# Designing a nanobody against a CdiI immunity protein

The target was a CdiI immunity protein domain-containing protein from Polyangiaceae.

Target sequence: MVKTQLAAIRRLCADLGLPEGGPYTQDWAYELPEEFRSEAHFYRYVDAYQNAAYGDLERQVLVELTLDVVNDLMQRDGGTGEAAWSTLATVIRRHPGLHRDQVEYWASFDADLEDAFTLTPLVRELWNELYGA

Starting nanobody, numbered sequentially along the chain: QVQLVESGGRLVQTGGSLRLSCAASGDTDSIDIMGWFRQAPGKEREFVAAIIVEDDKPYYADSVAGRFTISRDNAKNTVALQMNSLKPEDTAIYYCAAKTVLSLRRYQIYWGQGTQVTVSS

Here is the predicted structure of the unmutated complex.
């Protein structure tokens, strides 16, 4: 069982054939090359999330990676992005406590929408569904 | 909080060798990466070497690969940089650096105060 987020990233890179980046890379998921941010890769990452051998840290990394990829897809092709978002939201709903901080970050409640992520309106809806009073 | 203390910097001749050491204290269980950066007069701080705490995998800047070796000792709170075949362009203040990953998007880099290495002709 991996004990750190760095170890989870490195395990997923080995298992999925992804580049790890440098030792002082600040945001591994955001910095992944475009060839790993496709619709096909998104569904590959969703499938990996189901792997029973992965723990909470791997699942958190996979959700962060898929959030970055869906945000890209939404910018390129809204229809493809919306279908991917629907799938990702279903994944997050399975473990809402595990992904709460990730959903909060992407909801960007401290930013105006013009300064927030493309996904932010949809993520705000999900946050209200899962964590709203 | 993590505190880092470097030692071992001194004057050496071209072609010589030098070993730097860095001791970490405080919340050392949180450290994911230890490494070294350097800054020469009039230049930006640059990456030299790093080691991943989990499996001791090393990384090196191209300019030092084959000449420098990074390692951790059995105490696991200390990282060392063995510098061989030293050149005048290796002259710099060498900084120990430790990276902790606080959350998926947040990390903290801790810096030592630096130790001077001077390589003379």

All structures and binding effects described here were computed, not measured.

## D55E

Introduced into the starting design, our first template, D55E produced a large loss in predicted binding. Asp55 in CDR2 had formed a salt bridge with the target's Arg10. Glutamate kept the charge, but the complex could no longer be modelled reliably, so its extra length is only a possible explanation.

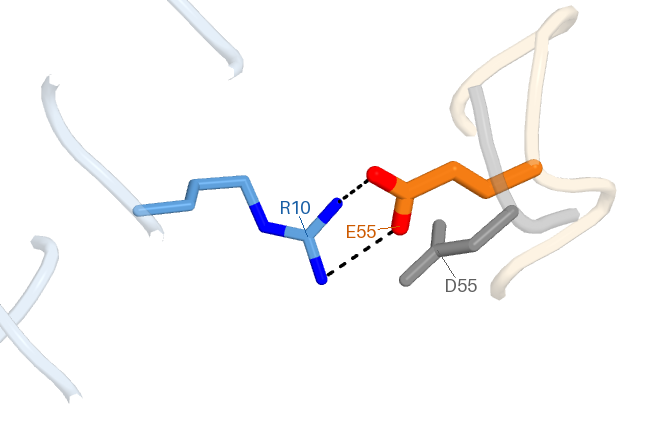
D55E beside target Arg10, with the old side chain gray, the new one orange and target residues blue. The close-ups each come from a single predicted structure, whose polar contacts are dashed; some don't hold up in repeat predictions, and the text doesn't count them.

## L104I

With L104I in place, predicted binding was about the same as for the template. Like leucine, isoleucine at this CDR3 position rested against the target's Gln5, Val61, Glu64 and Gln102 and made a backbone hydrogen bond to Gln5. Binder Tyr107 lost its hydrogen bond to target Gln26, at no evident cost. Leu104 stayed.

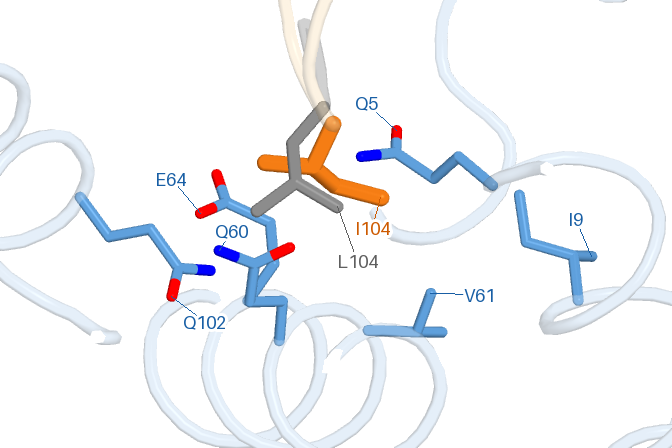
L104I among target Gln5, Ile9, Gln60, Val61, Glu64 and Gln102.

## D32T

Predicted affinity for the D32T variant went down. Asp32 in CDR1 had leaned against the target's Leu6. Threonine removed the charge and added a branch near the backbone, but without a trustworthy model of the complex, the cause remained unclear.

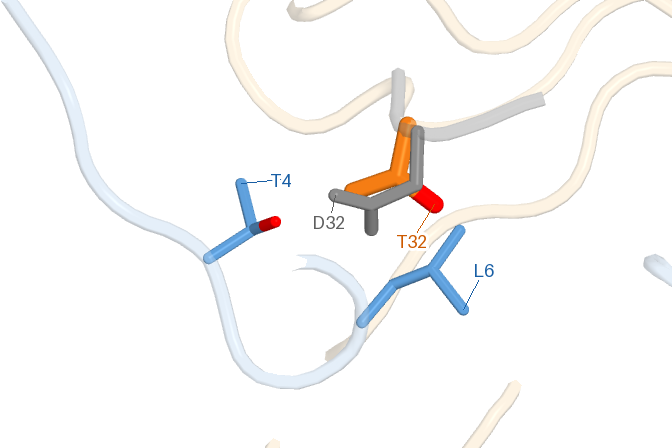
D32T near target Thr4 and Leu6.

## R105K

For R105K, computed binding held steady. Arg105 in CDR3 had formed salt bridges with the target's Asp27, Glu64 and Asp68. Lysine kept them all, though it no longer touched target Trp106. Either positive side chain seemed to serve this acidic patch, and the template was unchanged.

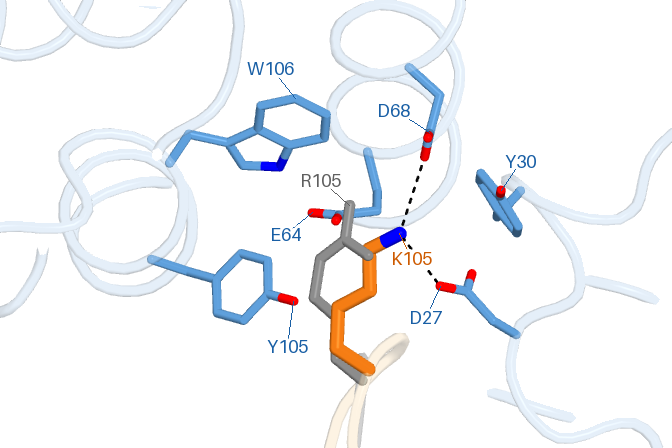
R105K with target Asp27, Tyr30, Glu64, Asp68, Tyr105 and Trp106.

## A97R

The A97R variant was predicted to bind far less tightly than the template. Ala97, at the base of CDR3, had made a backbone hydrogen bond to the target's Tyr24. The variant had no dependable docked structure, but a long, charged arginine may have crowded the space that tyrosine occupied.

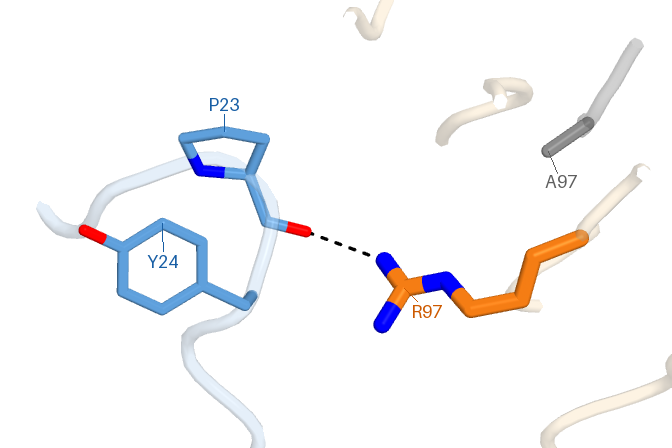
A97R beside target Pro23 and Tyr24.

## R105T

Introduced into the template, R105T produced a large gain in predicted binding. The arginine's salt bridges disappeared and the nanobody shifted on the target. Thr105 hydrogen-bonded to target Asp27, paired backbone to backbone with Trp28, and nestled against Trp28, Ala29 and Glu64.

In the binder's framework, Phe37 reached target Pro23, and Arg45 and Glu46 made backbone hydrogen bonds to Tyr24. Binder Ile33 left both target residues, and Phe47 left Tyr24. Compact threonine probably allowed a close backbone approach that was worth more than the charge pairs. This variant became the template.

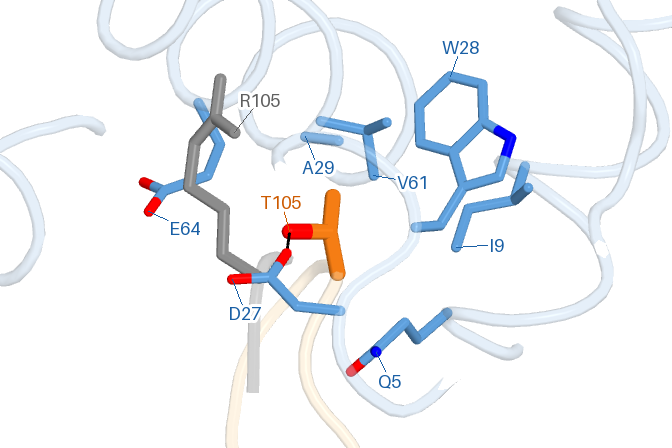
R105T, with the old binder laid onto the new pose, near target Asp27, Trp28, Ala29 and Glu64.

## T105N

With T105N in place, predicted binding was much weaker than for the template. Asparagine only grazed the target's Asp27 and Glu64, the backbone pairing with Trp28 vanished, and the contacts around Pro23 and Tyr24 reverted. Being small and polar was apparently not enough. Threonine's branched shape may have mattered, and it was kept.

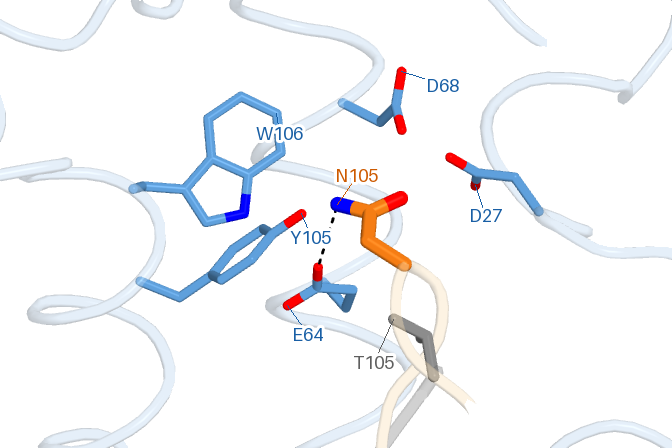
T105N, with the old binder laid onto the new pose, near target Asp27, Glu64, Asp68, Tyr105 and Trp106.

## L104I alongside Thr105

Predicted affinity for the L104I variant went up on this template. In the shifted pose, Leu104 had touched the target's Gln60, Glu64 and Gln102. Isoleucine added Val61, while giving up a backbone hydrogen bond to Gln5.

Elsewhere, binder Phe47 regained target Tyr24 and replaced Glu46 as its backbone hydrogen-bond partner, and binder Glu54 bonded to target Thr4. Since the same substitution had been neutral earlier, its value seemed to depend on the pose. Ile104 joined the template.

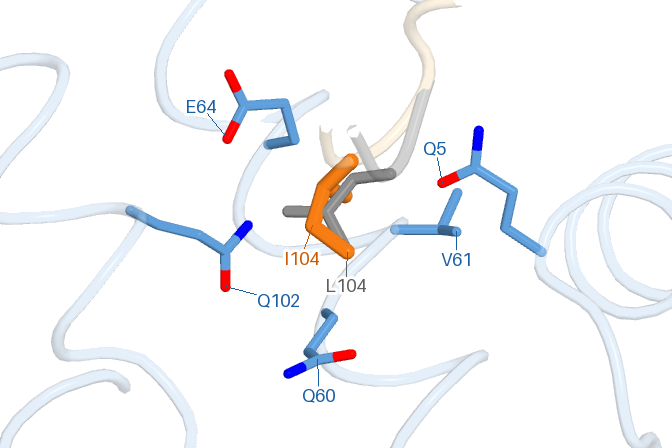
L104I among target Gln5, Gln60, Val61, Glu64 and Gln102.

## Y107F

For Y107F, computed binding was lower. Tyr107 in CDR3 had lain against the target's Gln5 and hydrogen-bonded to the backbone of Leu6. Phenylalanine kept the backbone pairing with target Gln26 and touched Leu6 and Ile9, but had no hydroxyl for the bond to Leu6. That polar anchor was probably worth more than the added hydrophobic contact, so tyrosine stayed.

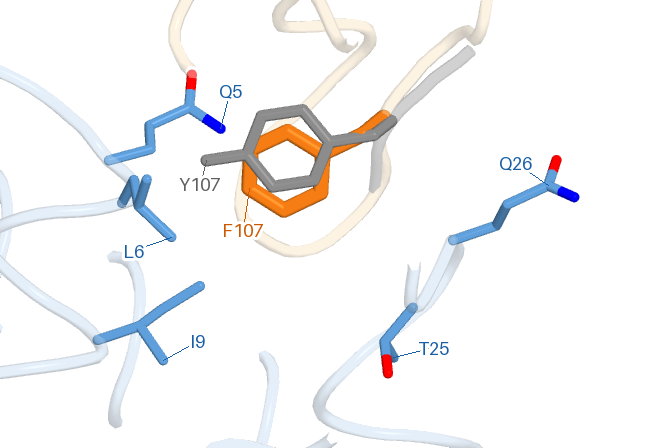
Y107F with target Gln5, Leu6, Ile9, Thr25 and Gln26.

## I33V

The I33V variant was predicted to bind more tightly than the template. Ile33 in CDR1 had touched the target's Leu6, whereas the smaller valine sat against Tyr24. Binder Asp32 gained a hydrogen bond to the Leu6 backbone, Gly35 made a backbone hydrogen bond to Tyr24, and Ala50 met target Pro23.

Some contacts went, including the backbone bond from binder Phe47 to Tyr24. On balance, trimming the side chain appeared to let CDR1 settle better, and Val33 was carried forward.

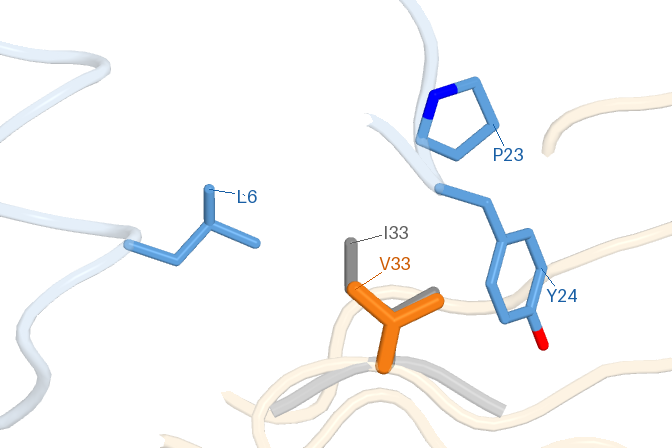
I33V near target Leu6, Pro23 and Tyr24.

## S103L

Introduced into the template, S103L produced no net change in predicted binding. Ser103 in CDR3 had made a backbone hydrogen bond to the target's Gln5. Leucine instead touched target Asp101 and Tyr105, while binder Arg106 lost its packing against target Glu64. The gains and losses may have cancelled, and serine remained.

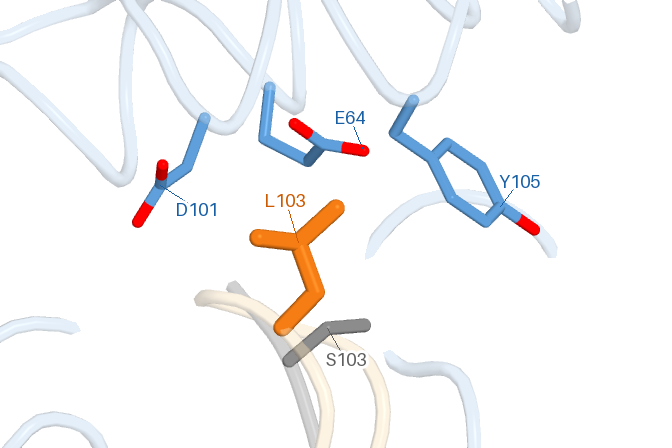
S103L with target Glu64, Asp101 and Tyr105.

## D32A

With D32A in place, predicted binding was far weaker than for the template. Asp32 had both pressed against the target's Leu6 and hydrogen-bonded to its backbone, while alanine scarcely reached it. Binder Ser103 and Thr105 also lost their backbone bonds to target Gln5. Together with the threonine result, this suggested that aspartate's shape and carboxylate suited this spot.

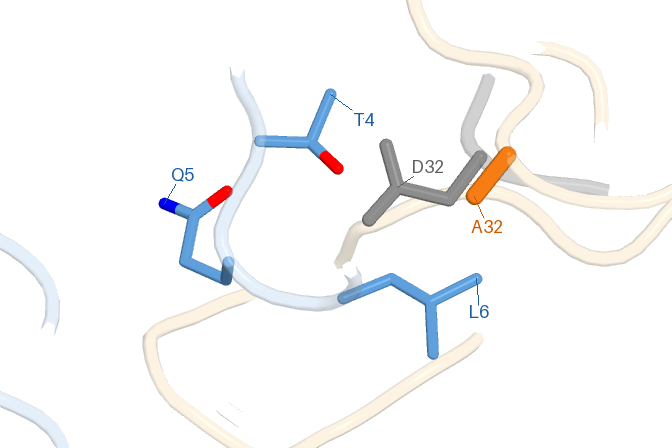
D32A near target Thr4, Gln5 and Leu6.

## A50Y

Predicted affinity for the A50Y variant went down sharply. Ala50 in CDR2 had fitted against the target's Pro23 and Tyr24, but tyrosine touched only Pro23. Binder Val33 and Gly35 lost Tyr24 as well, and Tyr59 lost Pro23. The bulky ring probably displaced this target loop, and new contacts elsewhere did not compensate.

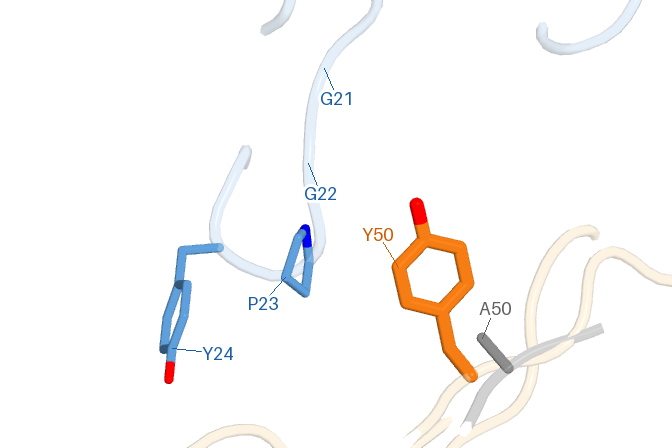
A50Y beside target Gly21, Gly22, Pro23 and Tyr24.

## G35S

For G35S, computed binding was lower. Gly35 in CDR1 had offered a backbone hydrogen bond to the target's Tyr24, whereas serine made no lasting contact. Binder Val33 slipped off Tyr24 and Ala50 off Pro23, although hydrogen bonds formed elsewhere. Even a small side chain seemed to intrude on the tyrosine's space.

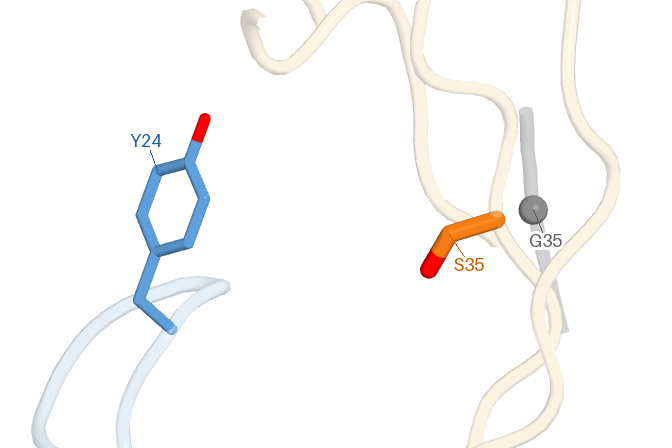
G35S beside target Tyr24.

## I104Y

The I104Y variant was predicted to bind about as tightly as the template. Tyrosine kept isoleucine's contacts with the target's Gln60, Glu64 and Gln102, lost Val61, and added a backbone hydrogen bond to Gln5. This largely polar surface apparently had room for a ring without rewarding it. Ile104 was retained.

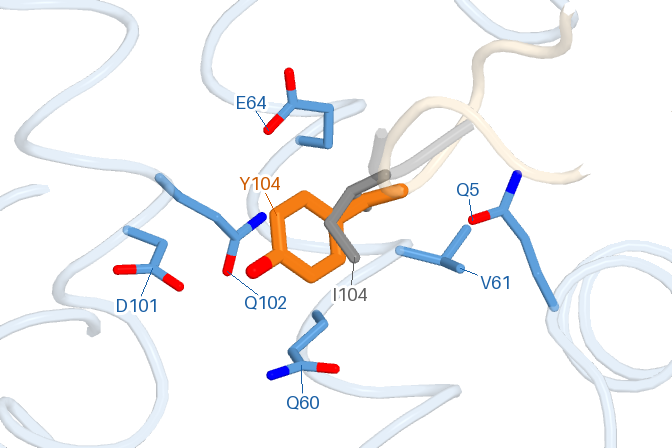
I104Y among target Gln5, Gln60, Val61, Glu64, Asp101 and Gln102.

## M34F

Introduced into the template, M34F produced a large loss in predicted binding. Met34 in CDR1 had only brushed the target's Tyr24, and phenylalanine made no consistent contact, so direct interactions explained little. This position usually points into a nanobody's core, where a rigid ring may have disturbed the neighboring binding residues.

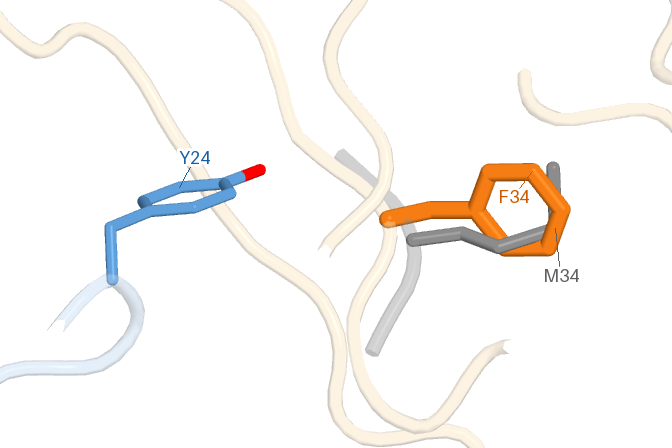
M34F near target Tyr24.

## Y59M

With Y59M in place, predicted binding was much weaker than for the template. Both side chains at this CDR2 position touched the target's Pro23, and hydrogen bonds in CDR3 were reshuffled, leaving no clear cause in the contacts. Flat aromatic rings often pack well against proline, and flexible methionine may have been a poor replacement.

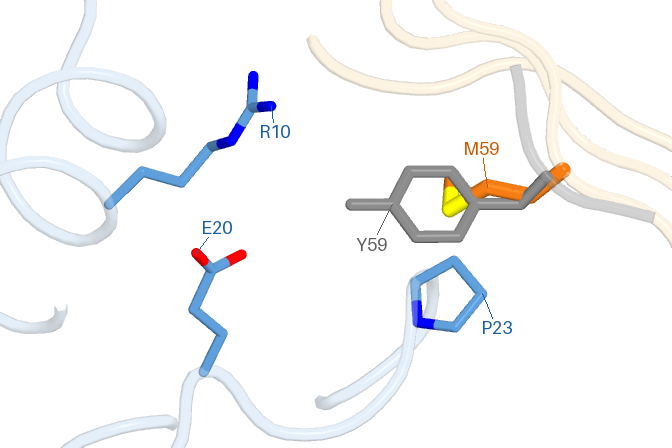
Y59M with target Arg10, Glu20 and Pro23.

## What this target wants from a binder

The best design carried I33V, L104I and R105T, and was predicted to bind far better than the starting nanobody.

Final sequence: QVQLVESGGRLVQTGGSLRLSCAASGDTDSIDVMGWFRQAPGKEREFVAAIIVEDDKPYYADSVAGRFTISRDNAKNTVALQMNSLKPEDTAIYYCAAKTVLSITRYQIYWGQGTQVTVSS

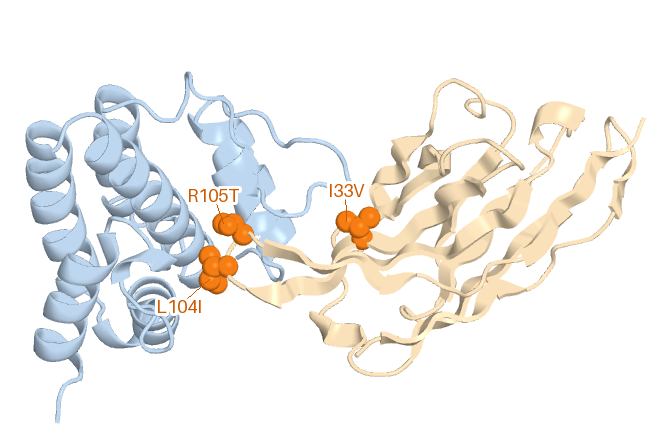
The final complex, with the target pale blue, the binder pale orange and side chains that differ from the start as orange spheres.

The predictions favored a snug cradle for the target's Pro23 and Tyr24. Small binder residues (Val33, Gly35, Ala50 and Ala97) left room for them, while the aromatic Phe37, Phe47 and Tyr59 packed against the pair and Lys99 bonded to the loop's backbone. Added bulk at binder position 35, 50 or 97 was disfavored, as was replacing Met34 with phenylalanine or Tyr59 with methionine.

In CDR3, the models preferred threonine at 105, paired with the backbone of target Trp28, over arginine, lysine or asparagine. Neighboring Arg106 supplied salt bridges to target Asp27 and Glu64 in the final design. Positions 103 and 104 were more forgiving, accepting leucine and tyrosine respectively, though isoleucine beat leucine at 104 once Thr105 was present.

Finally, the predictions favored specific polar partners along the target's first helix: binder Asp32 and Tyr107 for the backbone of Leu6, and Asp55 for Arg10. Even close relatives, such as phenylalanine at 107 or glutamate at 55, were expected to weaken binding.